# Side-chain edits to a minibinder against GlcG

An arginine stands at one edge of the binding site on GlcG, a protein from Pseudomonadota. Beside it runs a leucine-rich loop that offers both nonpolar side chains and backbone groups for hydrogen bonding. All structures and outcomes described here come from computation, and none reflects a measured affinity.

Target sequence: MTFTLACLMATQAHAALAQHPDLDLATAQRLANGSGCVAAVAVLDRGGNILVQQRGDGVGPHNTEAARLKAYTALSTKTPTRLFAERARNNPEAANLSSLGQLLLLGGGVPVYEGKQLVGAIGIAGAGGAEQDEACAIKATESVGLATHP

Starting binder, 63 residues: SGPPSSPAFDLIARMQKAFFEIDISDSEALEAIIAEYAPRLSDEEKRLAEEELERLMELARRQ

Predicted complex (target, then binder):
């Protein structure tokens, strides 16, 4: 009887699980539609799960996967994909070459923050080149009151 | 000016730009880009370039 309380205290105290805000589908849909650009768009939650993947009329089908890879790269690095590529080019220690097989070194992916909390990422491809794709992604993020940096 | 970029990094970025922005998806064209960089690549960097080529060709086949 006296050891039962100690077991209960141990089982209740041992887990310290991280909690984070995360994008929901409703916000992801507003993000996907918020750029005003004709492009392929992918929106990922914090875990990298696809919430929205869409391709504007006339946008090439390979841009669908490009948009997903850009969003994934931005999520993984917590950095806009154009800026990550620039930094990694000039600092090989920041670019783990063995991980490049899952990343896309083209602008158009940005992380999505609420305050200091990473909540997901958005990737845009086929809007007119890497700089335009990134501008579209930033505009979409700002249109819902979120940021591309903490 | 900062340090010179890695030849392997520049190669990967150029292959990706050719494929996704310029719509160059045939293997011979991408292999020619790799061949331009090959004298400046280590064996590991060559393997990474071939892995990237395979990834891009897989994406091309899905279209």
């Amino acid at each position: 009887m006296t050891f039962t309380l100690a077991c209960l205290m141990a089982t209740q105290a041992h887990a310290a699980l991280a909690q984070h805000p995360d994008l929901d589908l409703a916000t992801a849909q507003r993000l996907a539609n918020g750029s005003g650009c004709v492009a392929a768009v992918a929106v990922l939650d914090r875990g990298g799960n696809i919430l929205v993947q869409q391709r504007g009329d006339g946008v090439g089908p390979h841009n669908t996967e490009a948009a997903r890879l850009k969003a994934y790269t931005a999520l993984s690095t917590k950095t806009p994909t154009r800026l990550f590529a620039e930094r990694a080019r000039n600092n090989p220690e920041a670019a783990n070459l063995s991980s490049l097989g899952q990343l896309l070194l083209l602008g158009g992916g940005v992380p999505v923050y609420e305050g200091k909390q990473l909540v997901g990422a958005i990737g845009i491809a086929g809007a007119g080149g890497a700089e335009q794709d990134e501008a579209c992604a930033i505009k979409a993020t700002e249109s819902v009151g979120l940021a591309t940096h903490p | 000016s900062g340090p010179p970029s890695s030849p392997a990094f520049d190669l990967i970025a150029r292959m990706q730009k050719a494929f996704f922005e310029i719509d160059i998806s045939d293997s011979e064209a991408l292999e020619a880009i790799i061949a331009e960089y090959a004298p400046r690549l280590s064996d590991e960097e060559k393997r990474l370039a071939e892995e990237e080529l395979e990834r891009l060709m897989e994406l091309a086949r899905r279209q």

The binder's first helix lies across target Arg89 and the target loop from Leu103 to Leu106, while its third helix meets target Glu65, Leu97 and Gly101. Each round edits the baseline, meaning the best design so far, and is compared with it. Residues belong to the binder unless assigned to the target.

## Round 1: Ser6→Asp

Ser6, at the start of the first helix, only grazes target Arg89. With aspartate, the design comes out about level in the prediction, and the baseline stands. Asp6 forms a salt bridge with that arginine, but the pairing may barely repay the cost of taking both charges away from water.

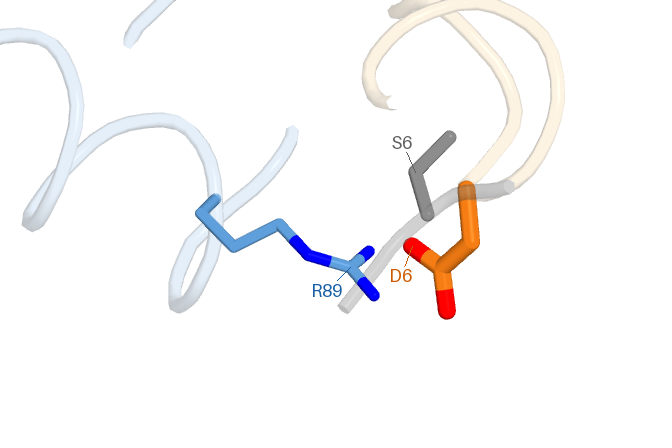
Ser6→Asp beside target Arg89, with the old side chain in gray, the new one in orange and target residues in blue. Throughout, dashed lines are the polar contacts of just the one model drawn; the text follows the consensus of the predictions, so the two can differ.

## Round 2: Lys17→Arg and Glu21→Asn

In the first helix, Lys17 brushes target Leu106, while Glu21 rests against target Gly129 and Ala130 and hydrogen-bonds to the latter's backbone. The pair is expected to hurt and is dropped. No reliable binding arrangement emerges. Asparagine may be too short to keep the hydrogen bond, though either edit could be responsible.

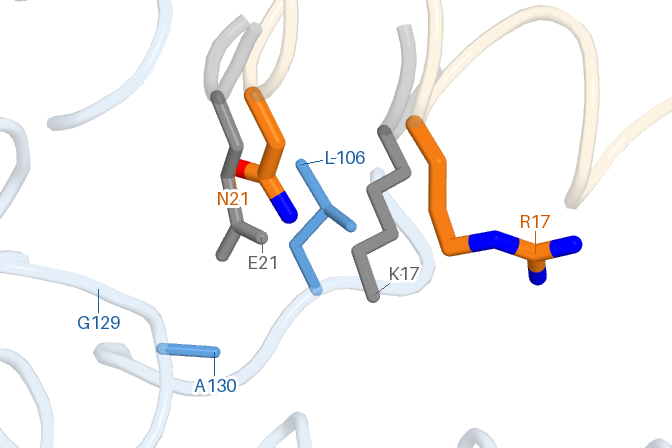
Glu21→Asn and Lys17→Arg near target Leu106, Gly129 and Ala130.

## Round 3: Phe20→Lys and Gln63→Tyr

Phe20, in the first helix, sits against target Ala66, Leu104 and Leu106, and the terminal Gln63 touches target His62. This variant comes out far behind in the prediction. Its placement is uncertain, but a charge on that nonpolar patch is a plausible cause. The tyrosine's share is unknown.

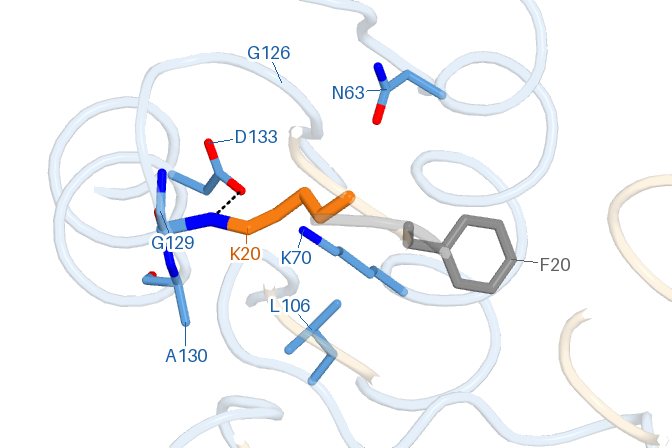
Phe20→Lys with nearby target residues, including Asn63, Lys70, Leu106 and Asp133.

## Round 4: Asp10→Asn and Phe20→Ser

Asp10, in the first helix, forms a salt bridge with target Arg89, and Phe20 covers the nonpolar patch. Together the edits are expected to hurt greatly. The model cannot place the binder with confidence. Small, polar serine probably leaves the patch uncovered, although the accompanying loss of charge is not tested separately.

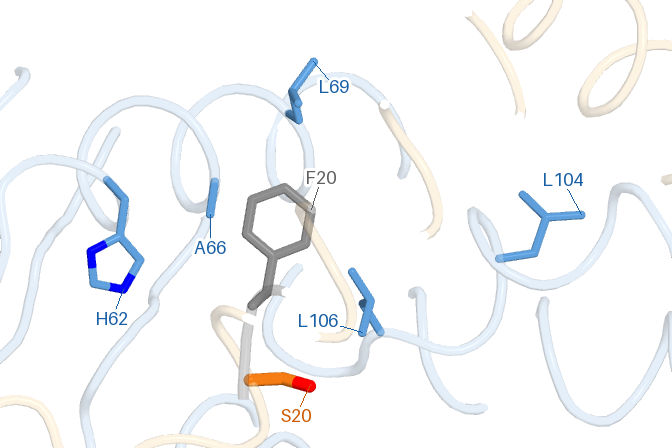
Phe20→Ser among target His62, Ala66, Leu69, Leu104 and Leu106.

## Round 5: Glu45→Tyr and Arg62→Tyr

Both positions lie in the third helix, where Glu45 has no stable target contact and Arg62 pairs with target Glu65. The prediction puts the variant behind, so the starting design remains the baseline. The new contacts are unresolved. Tyrosine cannot replace the salt bridge, which may account for part of the decline.

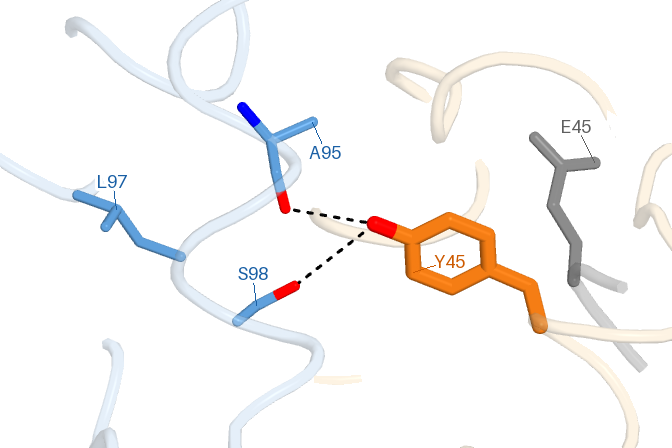
Glu45→Tyr near target Ala95, Leu97 and Ser98.

## Round 6: Phe9→Val

Phe9, early in the first helix, contacts target Ala88, Arg89, Ala95 and Leu105. Valine comes out ahead in the prediction, and this design becomes the baseline.

Of those partners, Val9 keeps only target Ala88 and Arg89. Elsewhere, Ser6 gains a main-chain hydrogen bond with target Arg89, Ala13 reaches target Leu105 and Glu21 meets target Leu106, while Gln16 and Arg55 lose some packing. The smaller side chain may let the helix settle more favorably.

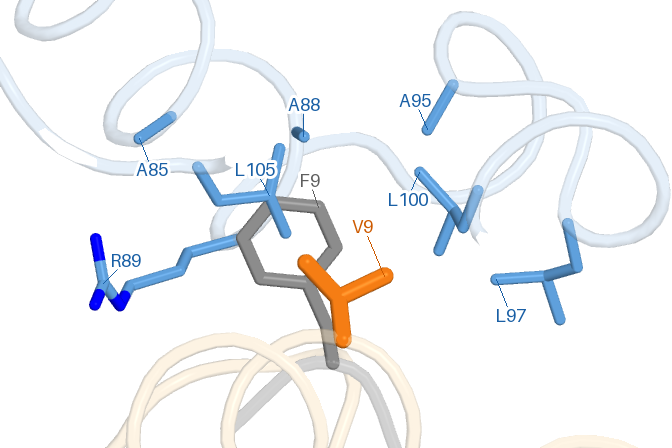
Phe9→Val with surrounding target residues, including Ala88, Arg89, Ala95 and Leu105.

## Round 7: Glu21→Trp

Glu21 now touches target Leu106 and bonds to the backbone of target Ala130, close to the like charge of target Asp133. Tryptophan is expected to hurt severely and is not kept. No dependable complex is modelled. Any relief of charge repulsion seems outweighed by the ring's bulk or the loss of the hydrogen-bond acceptor.

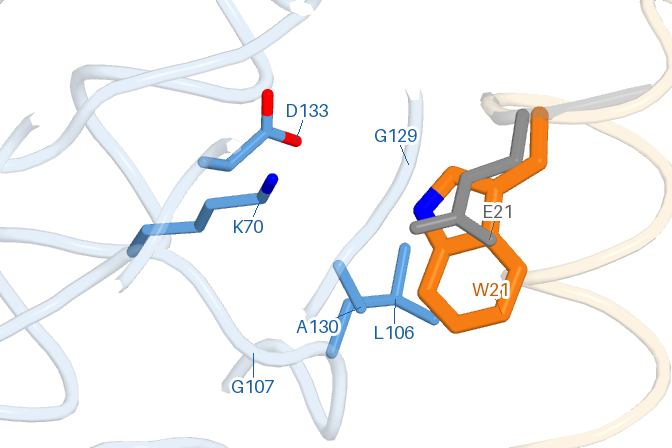
Glu21→Trp, with the variant laid onto the earlier design's pose, near target Leu106, Ala130 and Asp133.

## Round 8: Ser6→Lys and Asp10→Asn

Ser6 touches target Pro92 and shares a backbone hydrogen bond with target Arg89, the salt-bridge partner of Asp10. The combination is expected to help, and both edits enter the baseline.

Lys6 lies against target Asn90 and Pro92, while Asn10 scarcely reaches the arginine. The binder's N-terminal loop also engages: Gly2 bonds to the backbone of target Leu97, Pro3 meets target Glu93, and Pro4 meets target Ala95. These gains may outweigh the lost salt bridge, Ile12 packing and Arg55 hydrogen bonds, but neither edit can be credited alone.

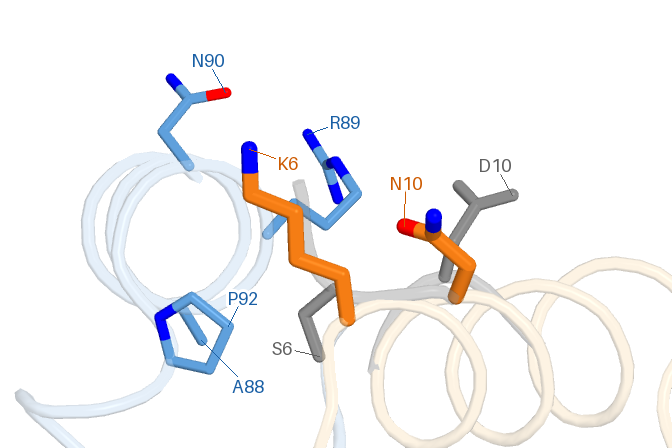
Ser6→Lys and Asp10→Asn beside target Ala88, Arg89, Asn90 and Pro92.

## Round 9: Glu21→Leu and Arg55→Gln

Glu21 still contacts target Leu106 and Ala130, whereas Arg55, in the third helix, only skims target Leu69, Gly101 and Leu103. In the prediction, the edited design falls far behind. Neither new residue holds a steady contact, and Pro4 and Glu45 lose packing. Removal of the Glu21 hydrogen bond is a likely contributor, though the edits are not separated.

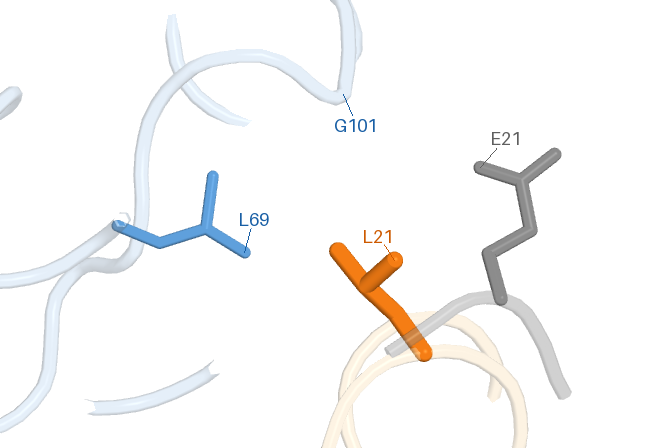
Glu21→Leu, with the old binder laid onto the new pose and target Leu69 and Gly101 drawn.

## Round 10: Phe20→Arg and Glu44→Ile

Phe20 rests on target Ala66 and Leu104, and Glu44, in the third helix, on target Leu97. These edits are expected to hurt badly and are discarded. With no trustworthy placement to inspect, a charged group on the nonpolar patch is the readiest explanation, although Ile44 may contribute.

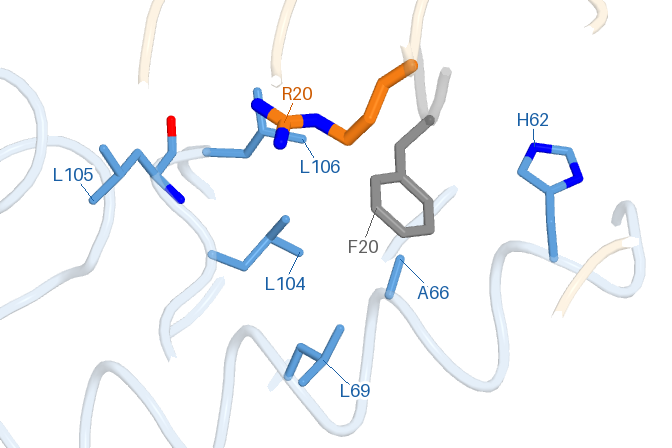
Phe20→Arg, with the variant laid onto the earlier design's pose, near target Ala66, Leu69 and Leu104.

## Round 11: Ser5→Leu

Ser5, in the N-terminal loop, makes glancing contact with target Pro92. Leucine comes out far behind in the prediction. It does pack against that proline, and Arg55 regains a hydrogen bond, but Gly2 loses its bond to target Leu97 and Pro4 leaves target Ala95 and Asn96. The local gain apparently displaces the rest of the loop.

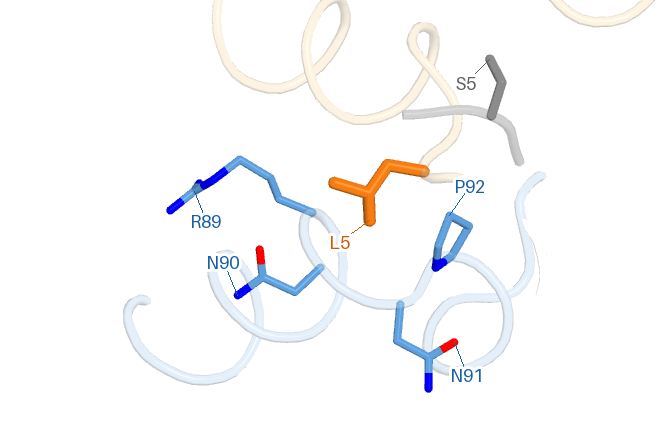
Ser5→Leu, with the old binder laid onto the new pose, beside target Arg89, Asn90, Asn91 and Pro92.

## Round 12: Asn10→Asp and Glu52→Gln

Asn10 lies at the fringe of target Arg89, and Glu52, in the third helix, just reaches target Gly101. The prediction places this pair ahead, making it the new baseline.

Gln52 now packs against the glycine, while the restored Asp10 does not recover its salt bridge. Lys6 bonds to the backbone of target Arg89, Ile12 meets target Leu100 and Phe20 adds target Leu69, although Asp23 loses a hydrogen bond and Glu45 its packing. A neutral amide may suit the target loop better than a carboxylate, but its effect is not isolated.

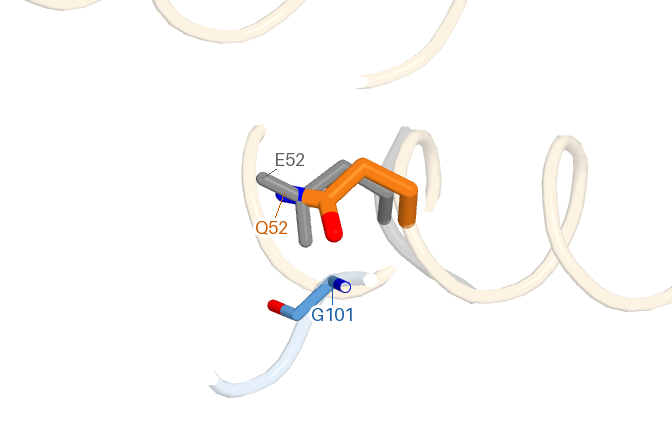
Glu52→Gln beside target Gly101.

## Round 13: Phe20→Tyr

Phe20 now lies against target Ala66, Leu69 and Leu104. Tyrosine is expected to make little difference, so phenylalanine stays. The new ring keeps the same partners, suggesting that the patch accommodates a hydroxyl without benefiting from it.

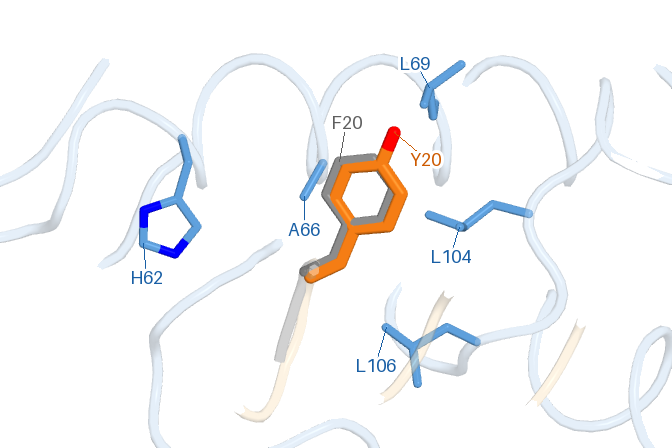
Phe20→Tyr among target His62, Ala66, Leu69, Leu104 and Leu106.

## Round 14: Phe19→Gln

Phe19, in the first helix, has only marginal contact with target His62. Glutamine comes out behind in the prediction. Its contact is just as marginal, so the interface does not explain the result. The ring might instead support the binder's own fold.

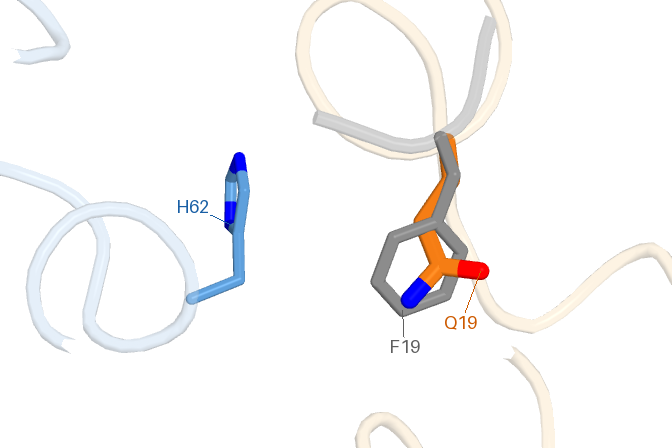
Phe19→Gln beside target His62.

## Round 15: Lys17→Thr and Phe20→Arg

Lys17 leans on target Leu106, a helical turn from where Phe20 meets target Ala66, Leu69 and Leu104. Replacing both is expected to hurt by a wide margin. The bound arrangement is unresolved. Arginine again seems poorly matched to the nonpolar patch, and threonine may also lack the reach of lysine.

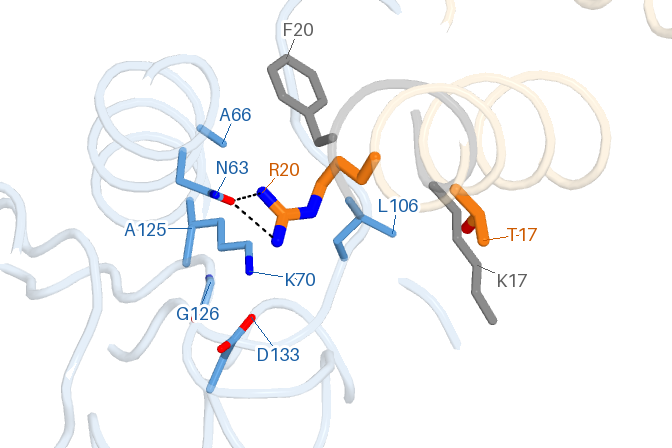
Phe20→Arg and Lys17→Thr with target residues including Ala66, Lys70, Leu106 and Asp133.

## Round 16: Phe20→Ile

This edit exchanges the ring on target Ala66, Leu69 and Leu104 for a branched aliphatic group. The design comes out behind in the prediction and is set aside. Ile20 touches target Ala66, Leu104 and Leu106, and its backbone bonds to target His62, but it misses target Leu69. Hydrophobicity alone appears insufficient without the ring's reach or flat shape.

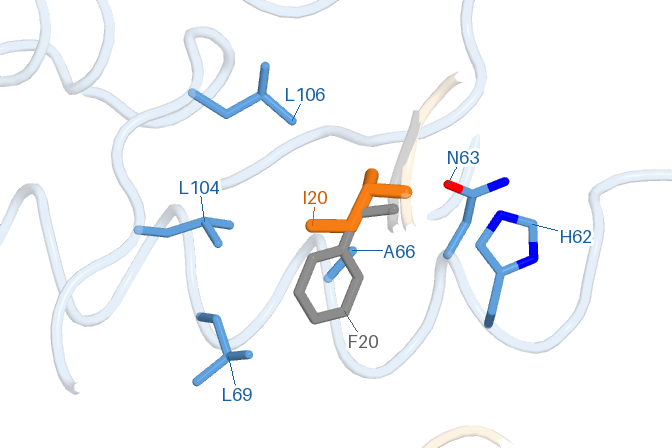
Phe20→Ile among target His62, Asn63, Ala66, Leu69, Leu104 and Leu106.

## Round 17: Gln16→Glu and Phe19→Ile

Gln16, in the first helix, hydrogen-bonds to the backbone of target Leu103 and Leu105 and touches target Leu104. Phe19 grazes target His62. The prediction leaves this variant far behind, and the baseline holds.

Glu16 packs against target Leu104 and Leu105 and still bonds to the latter, but the bond to target Leu103 is gone. This probably reflects the loss of glutamine's hydrogen-bond donor. Ile19 remains peripheral, yet may share the blame, since replacing Phe19 alone is also predicted to hurt.

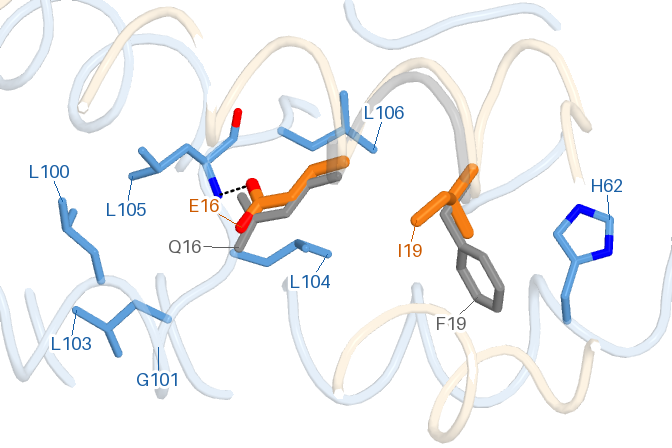
Gln16→Glu and Phe19→Ile with target residues including His62, Leu103, Leu104 and Leu105.

## The final design

The best design is that of round 12, which comes out far ahead of the start in the prediction and has a confidently modelled interface. It carries Ser6→Lys, Phe9→Val and Glu52→Gln, with position 10 back at aspartate.

Final sequence: SGPPSKPAVDLIARMQKAFFEIDISDSEALEAIIAEYAPRLSDEEKRLAEEQLERLMELARRQ

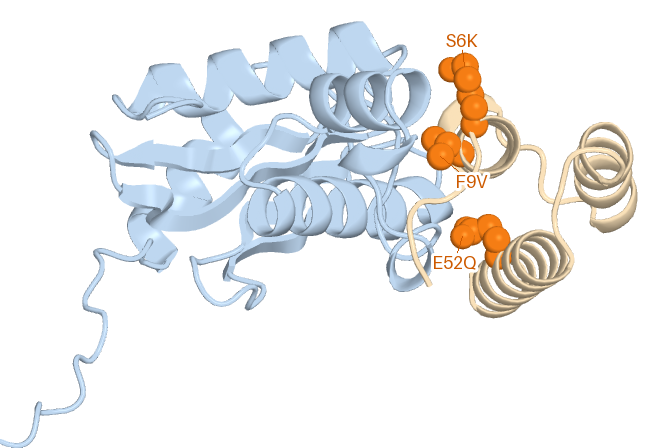
The whole final complex, with the target in pale blue, the binder in pale orange and side chains that differ from the start as orange spheres.

## What GlcG wants from a binder

The predictions favor an interface centered on the first helix. Position 20 does best with an aromatic ring, phenylalanine or tyrosine, over target Ala66, Leu69 and Leu104. Polar side chains on either side engage the target's backbone, Gln16 at target Leu103 and Leu105 and Glu21 at target Ala130, although the evidence for Gln16 comes from a paired edit. Compact valine is preferred to phenylalanine at position 9, and Phe19 is worth keeping despite its slight contact.

Around this center, the favored design lays its N-terminal loop along target Glu93 to Leu100, with Lys6 against target Pro92. The third helix adds Leu48 on target Leu97 and Leu100, and Gln52 and Arg55 at target Gly101. Support for Lys6 and Gln52 likewise rests on paired edits.

An extra salt bridge from position 6 to target Arg89 brings no predicted gain. The predictions disfavor designs with charged or small polar residues at position 20 and, less strongly, isoleucine there. They also argue against large nonpolar residues at position 21 and leucine at position 5, where an added contact comes with the loss of its neighbors' hold on the target.